# A nanobody against an archaeal ribosomal protein

Target, an archaeal ribosomal protein eL8/eL30/eS12/Gadd45 domain-containing protein: MSKLIAKIVRNAMASNSCRIGSREVLKDINSAKLIICSRSVSRDVVERLRSNGNSSAYIYTIDKNSMELGRLCGKPFRISIISVMDVSKEDLDALIAEAKTEGSKEGGAFINQ

Starting nanobody (VHH, 119 residues): QVQLQESGGGLVQAGGSLRLSCAASGTSFNHNLMGWYRQAPGKQREWVAGITFSGSEFYADFVKGRFTISRDNAKNTVFLQMNSLKPEDTAVYYCNRDYNVNGRSSDPWGKGTQVTVSS

Predicted complex (target, then binder):
């Protein structure tokens, strides 16, 4: 898992600039800059995120289940989805570059629709 | 919903250039990352280039400075300028929203635009 994701999440948790859970994430979606999903996130939630026409948030699905994402956030409970309101353009661009480099190497790593 | 239409392909000699266009219609662009992909016969579709809403550009290694991605957000259009074309660039080229930056899902693919590079 990317060290950059861990840094972004840690900083957002420390500054209270995040939302946890599908209801809170969707409620404040227009303020989000990055949305991190576990493998466990429901397809319905993902489709709602995709169809939001006013959101400019980037969506990043990590290869972790909800218990692992909760642990990443320093919480003893499952987190299937978290949104981040405060992340730099530099960190976002670096995350995109890393994801595309990994995807390019893996070829068929994308999940079917 | 967004509808995407690729154009600008054609037949070109090796060393030549083409400019591909991707026009979006329907609702406004709502994701900042757009991508170009290509698929040669018998091969898997592969990512070529990407561009964010703010203009940051990303390229697959095989591009090696030959292609340039750009976008016009006012016209909901993305372009791929392809220079120094090689026969191995022959493929159908597609654009799509990379709404999930690590590729967990994507919108349905369009028809694409054929690029054929003769030696």

The site centres on a target strand, Y58 to T61. Around it lie the target's G53 to A57 loop and helical residues including R50, K89, D93, I96, A97 and K100. Structures and outcomes here are computed, not measured, so read every binding effect as a prediction.

Each trial mutates the incumbent, the best design so far, and is compared with it. Residues belong to the binder unless marked as the target's, and numbering is sequential along each chain, not an antibody scheme.

## CDR3 and CDR1

Q: True or false: N to F at position 102, D to E at 107 and P to S at 108 would together cost binding.

A: True; predicted binding falls sharply. In the starting design, N102 lies against target Y60 and hydrogen-bonds to the backbone of target T61, while D107 forms a salt bridge with target R50. Phenylalanine cannot make that hydrogen bond, but the variant has no reliable pose and no single mutation can be blamed.

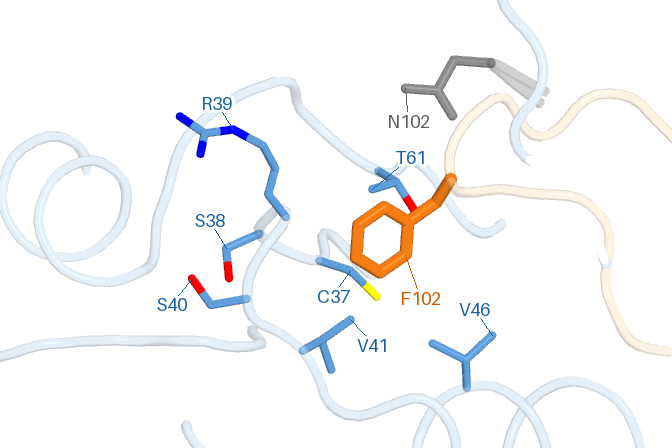
N to F at 102, overlaid on the incumbent's pose near target R39 and T61, with the old side chain gray, the new orange and target residues blue. In every panel, a dashed line is a polar contact in that particular model; the description keeps to bonds found in a majority of the models.

Q: What's the verdict on F to L at position 29, N to S at 30 and H to N at 31?

A: Unfavourable, with far weaker predicted binding. The original residues only graze the target loop around G53 and S55, which hardly explains why the variant cannot be placed confidently. They may help shape CDR1.

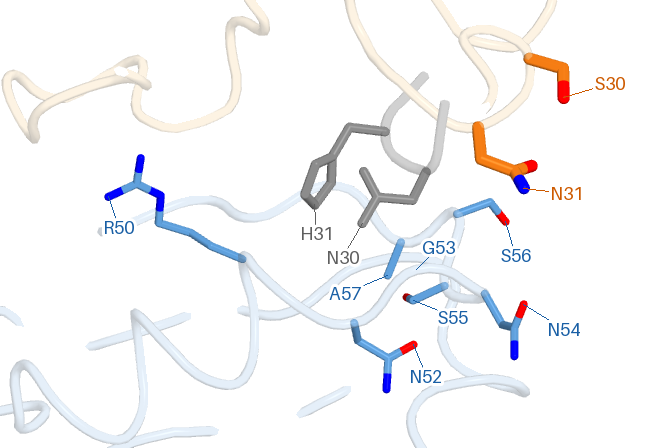
N to S at 30 and H to N at 31, overlaid near target G53 and S55.

Q: Does combining Y to H at position 99, S to A at 105 and P to V at 108 favour binding or disfavour it?

A: It disfavours it, the model predicts. Of the three original residues, only Y99 makes substantial contact, against target R50 and I59. A smaller, more polar histidine may cover them poorly, though the new pose is uncertain.

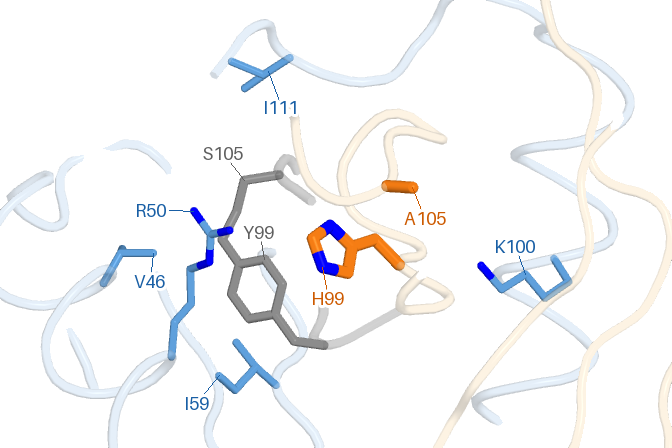
Y to H at 99 and S to A at 105, overlaid near target R50 and I59.

## Polar contacts in CDR2 and CDR3

Q: How would you characterise the impact of S to G at position 56 on the bound state?

A: The modelled complex is greatly destabilised. Binder S56 hydrogen-bonds to target K89 and D93. Glycine removes the hydroxyl and adds flexibility, either of which could explain why no clear pose emerges.

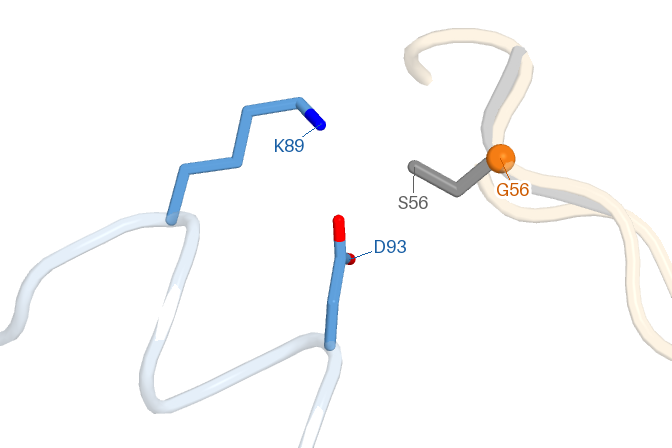
S to G at 56, overlaid near target K89 and D93.

Q: Classify the effect of N to D at position 102 on affinity: enhancing, neutral or detrimental?

A: Detrimental, by prediction. Aspartate keeps asparagine's shape but swaps a hydrogen-bond donor for a negative charge. That probably suits the backbone of target T61 less well, although there is no dependable pose to check.

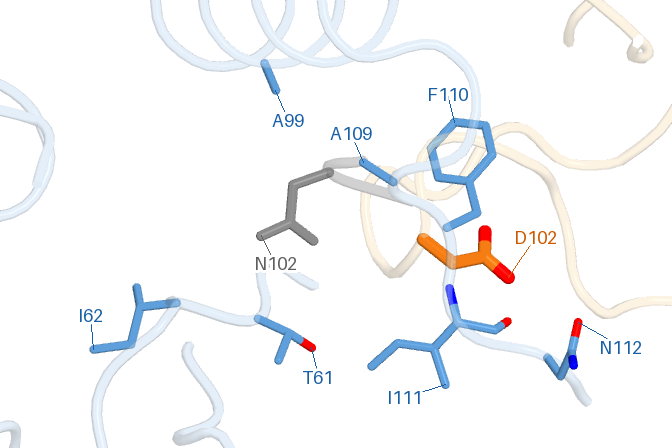
N to D at 102, overlaid near target T61 and F110.

## The target strand and its surroundings

Q: True or false: V to L at position 101 would cost binding.

A: False; predicted binding improves, and this variant replaces the starting design as incumbent. Like valine, leucine nestles against target Y58, Y60 and I96 while its backbone pairs with target I59. Its extra carbon may fill this hydrophobic patch better. The pose shifts, and N32 loses its contacts with target S56 and Y58.

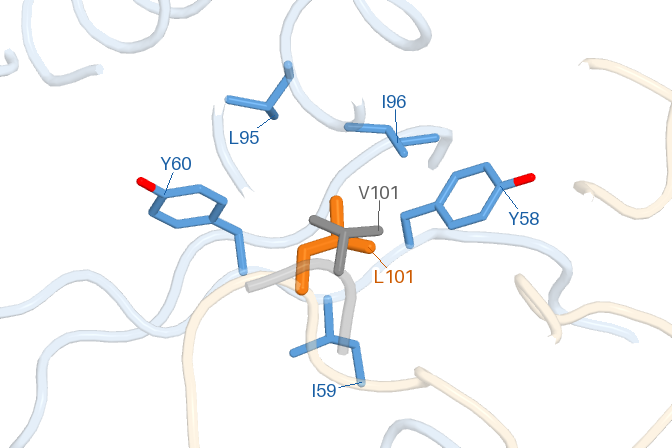
V to L at 101, among target Y58, Y60 and I96.

Q: What's the verdict on S to A at position 28, L to F at 33 and S to D at 106?

A: Neutral. Predicted binding is about the same, so the incumbent stays. L33 touches target I96, and in a shifted pose phenylalanine also reaches target Y58 and K100. A28 and D106 both brush target R50. More contact need not mean a better design.

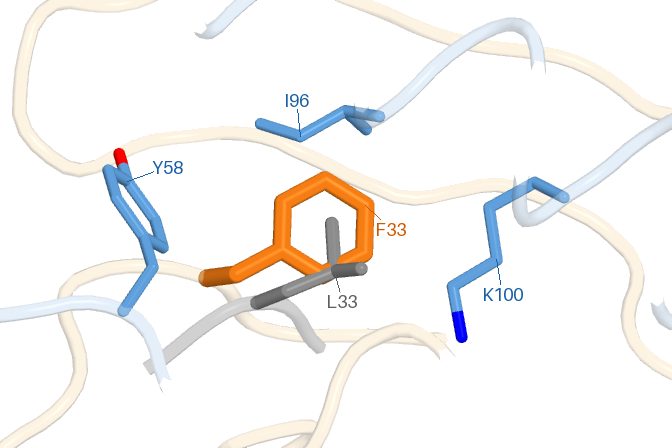
L to F at 33, beside target Y58, I96 and K100.

Q: Do S to W at position 56, F to L at 58 and S to D at 106 favour binding or disfavour it?

A: They strongly disfavour it in the model. No convincing pose remains. Bulky tryptophan is unlikely to reproduce serine's bonds to target K89 and D93, and F58's packing against target D93, I96 and A97 may also suffer.

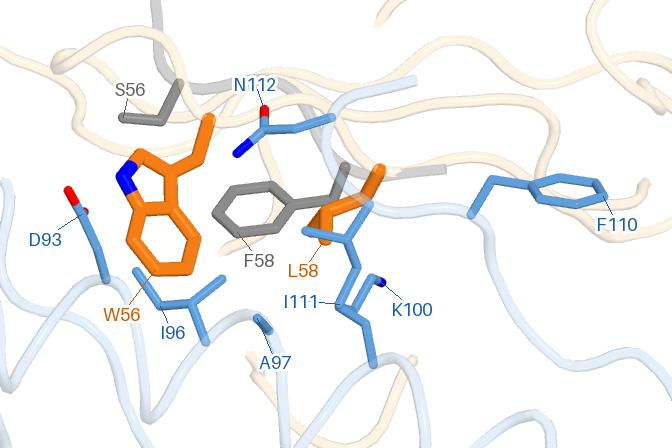
S to W at 56 and F to L at 58, near target D93, I96 and A97.

Q: How do N to S at position 100, N to T at 102 and S to K at 105 affect the bound state?

A: It is predicted to be much less stable. In the incumbent, N100 hydrogen-bonds to target T61 and N102 rests on target Y60. Shorter side chains might not reach, but the pose is unresolved and the mutations' effects cannot be separated.

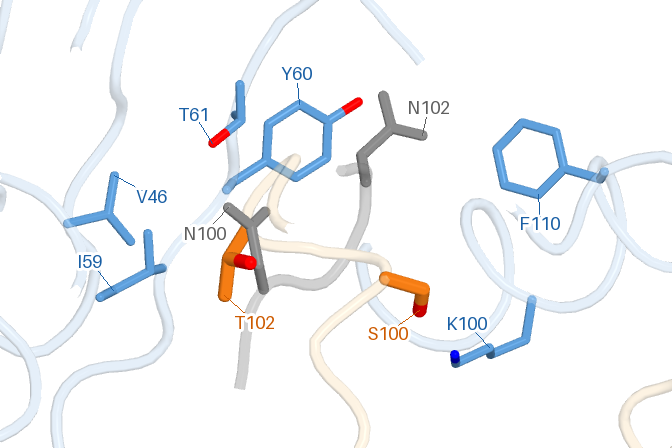
N to S at 100 and N to T at 102, overlaid near target Y60 and T61.

## CDR1 and the target loop

Q: Is H to K at position 31 enhancing, neutral or detrimental for affinity?

A: Neutral, as computed, and it is not kept. The pose moves, but lysine lies against target S56 as histidine does, suggesting that this contact needs no ring.

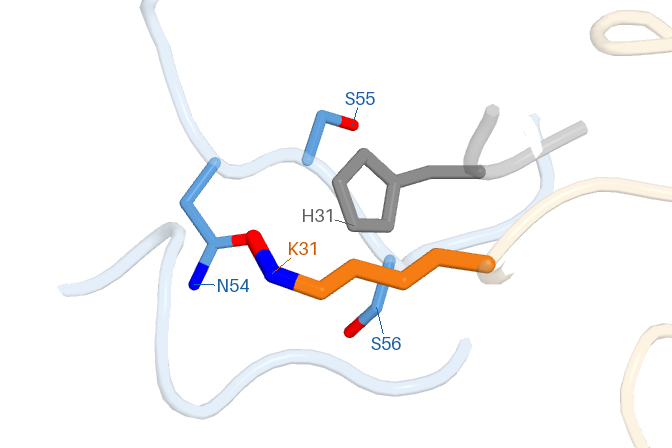
H to K at 31, beside target N54, S55 and S56.

Q: True or false: L to P at position 33 would weaken binding.

A: False; modelled binding strengthens, and the mutation joins the incumbent. Position 33 trades target I96 for target S56 and Y58. As the pose shifts, H31 meets target N54 and R97 hydrogen-bonds to the backbone of target R50, while N100 loses its packing with target I59 and its bond to the side chain of target T61. Proline's rigid ring may hold CDR1 in a suitable shape.

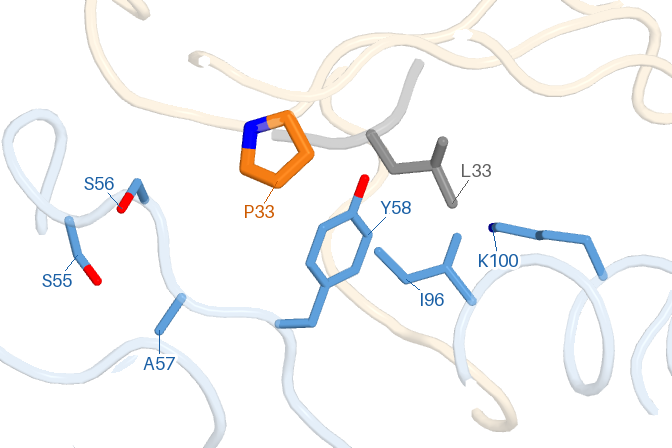
L to P at 33, near target S56, Y58 and I96.

## CDR3 along the strand

Q: What's the verdict on L to F at position 101?

A: Unfavourable, with much weaker binding expected. By now leucine fits among target Y58, Y60, L95, I96 and A99. Phenylalanine yields no trustworthy pose, so the patch seems to have room for more than valine but not for an aromatic ring.

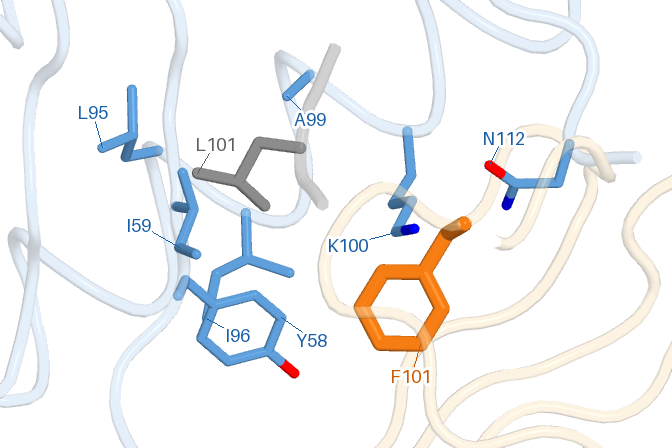
L to F at 101, overlaid near target Y58, L95 and I96.

Q: Does G to S at position 103 favour binding or disfavour it?

A: It heavily disfavours predicted binding. Glycine only skims target F110, and the variant's placement is uncertain, so contacts give no explanation. CDR3 may need a backbone turn that glycine makes most easily.

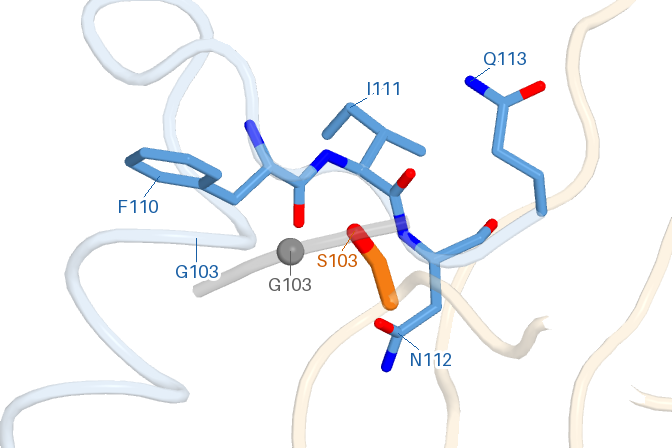
G to S at 103, overlaid near target F110 and I111.

Q: How would you characterise the impact of Y to I at position 99?

A: The computed bound state is strongly destabilised. Tyrosine lies against target R50 and I59, hydrogen-bonding to the first and pairing backbones with the second. Isoleucine scarcely reaches either, and in the altered pose binder S56 loses its bond to target K89. A long, flat side chain appears to suit this surface.

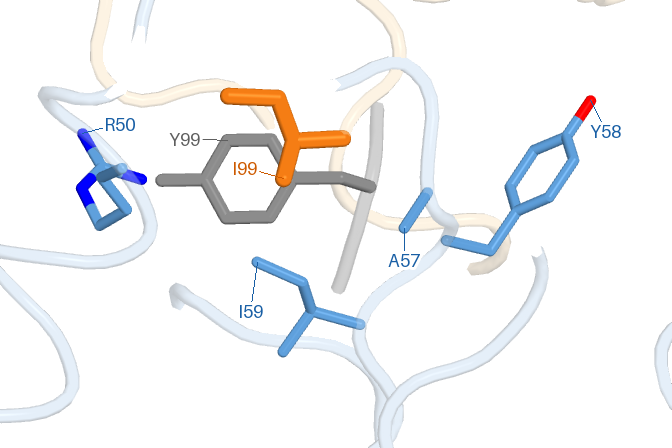
Y to I at 99, near target R50 and I59.

## The loops around target Y58

Q: Classify T to S at position 52, F to I at 58 and R to P at 104: enhancing, neutral or detrimental?

A: Enhancing for predicted affinity, and all three are carried forward. S52 still meets target Y58, and binder I58 keeps target I96 and A97 but leaves target D93. P104 gives up arginine's contact with target Q113. The pose adjusts, and N32 gains a hydrogen bond to the backbone of target G53. Less bulk in CDR2 or a stiffer CDR3 could be responsible.

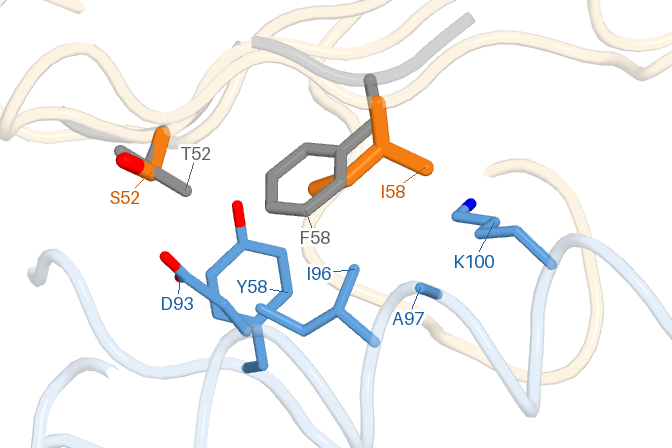
T to S at 52 and F to I at 58, near target Y58, I96 and A97.

Q: True or false: reverting P to L at position 33 would cost binding.

A: True, and the predicted loss is large. Leucine keeps target Y58 but not target S56. The binder moves, losing the bond from N32 to target G53 and the contact of S52 with target Y58. This again suggests that proline positions its neighbours.

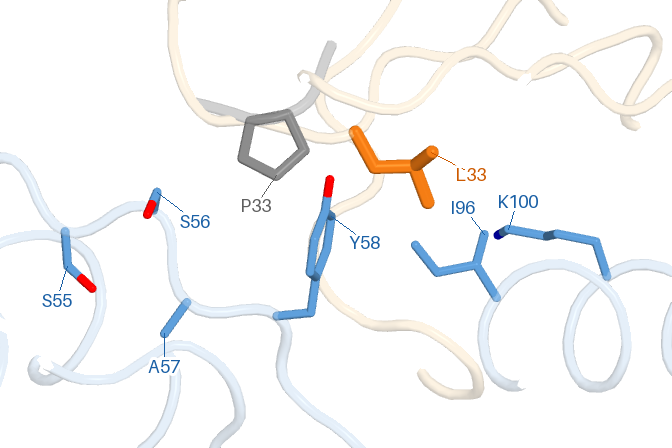
P to L at 33, near target S56 and Y58.

Q: What's the verdict on N to W at position 32, P to V at 33 and S to E at 56?

A: Unfavourable, with far weaker modelled binding. The mutations remove the asparagine that bonds to target G53, the proline ring and the serine that bonds to target K89 and D93. Glutamate might also repel target D93, but without a settled pose the cause stays open.

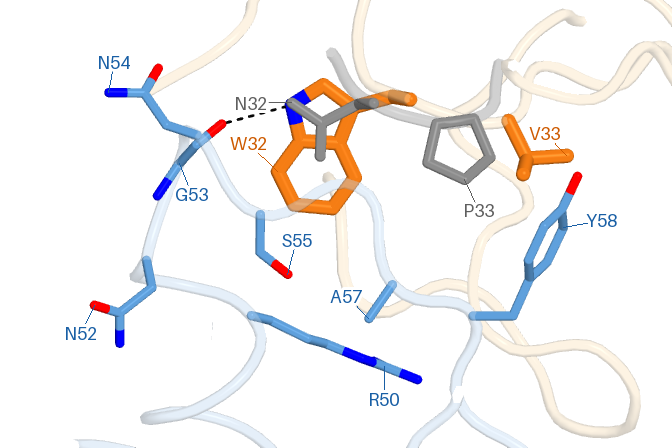
N to W at 32 and P to V at 33, near target G53 and Y58.

## What this target wants

The best design is predicted to bind far better than the start, with a confidently modelled interface. It carries L to P at position 33, T to S at 52, F to I at 58, V to L at 101 and R to P at 104.

Final sequence: QVQLQESGGGLVQAGGSLRLSCAASGTSFNHNPMGWYRQAPGKQREWVAGISFSGSEIYADFVKGRFTISRDNAKNTVFLQMNSLKPEDTAVYYCNRDYNLNGPSSDPWGKGTQVTVSS

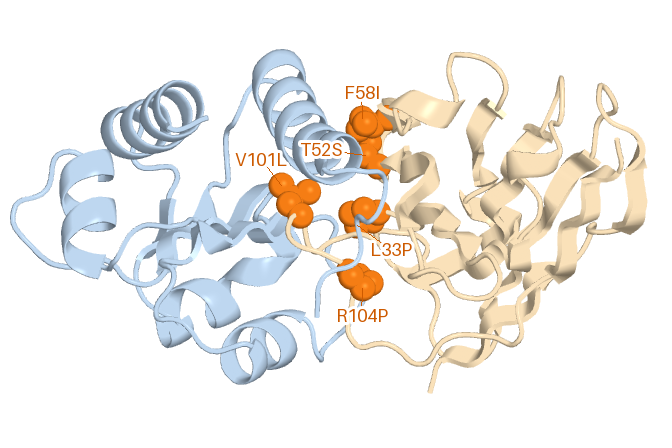
The final complex, with the target pale blue, the binder pale orange and mutated side chains as orange spheres.

The predictions favour a CDR3 that pairs backbones with target I59. They prefer tyrosine at 99 against target R50, leucine at 101 among target Y58, Y60 and I96, a neutral amide at 102 beside target T61, and glycine at 103.

Around this core, they favour proline at 33 against target S56 and Y58, serine at 56 for target K89 and D93, and a hydrophobic residue at 58 against target I96 and A97. W47 and D98 engage target K100 but go untested, while position 31 tolerates lysine.

The predictions argue against an aromatic ring at 101, a negative charge at 102, a smaller residue at 99, and giving up binder P33, S56 or G103.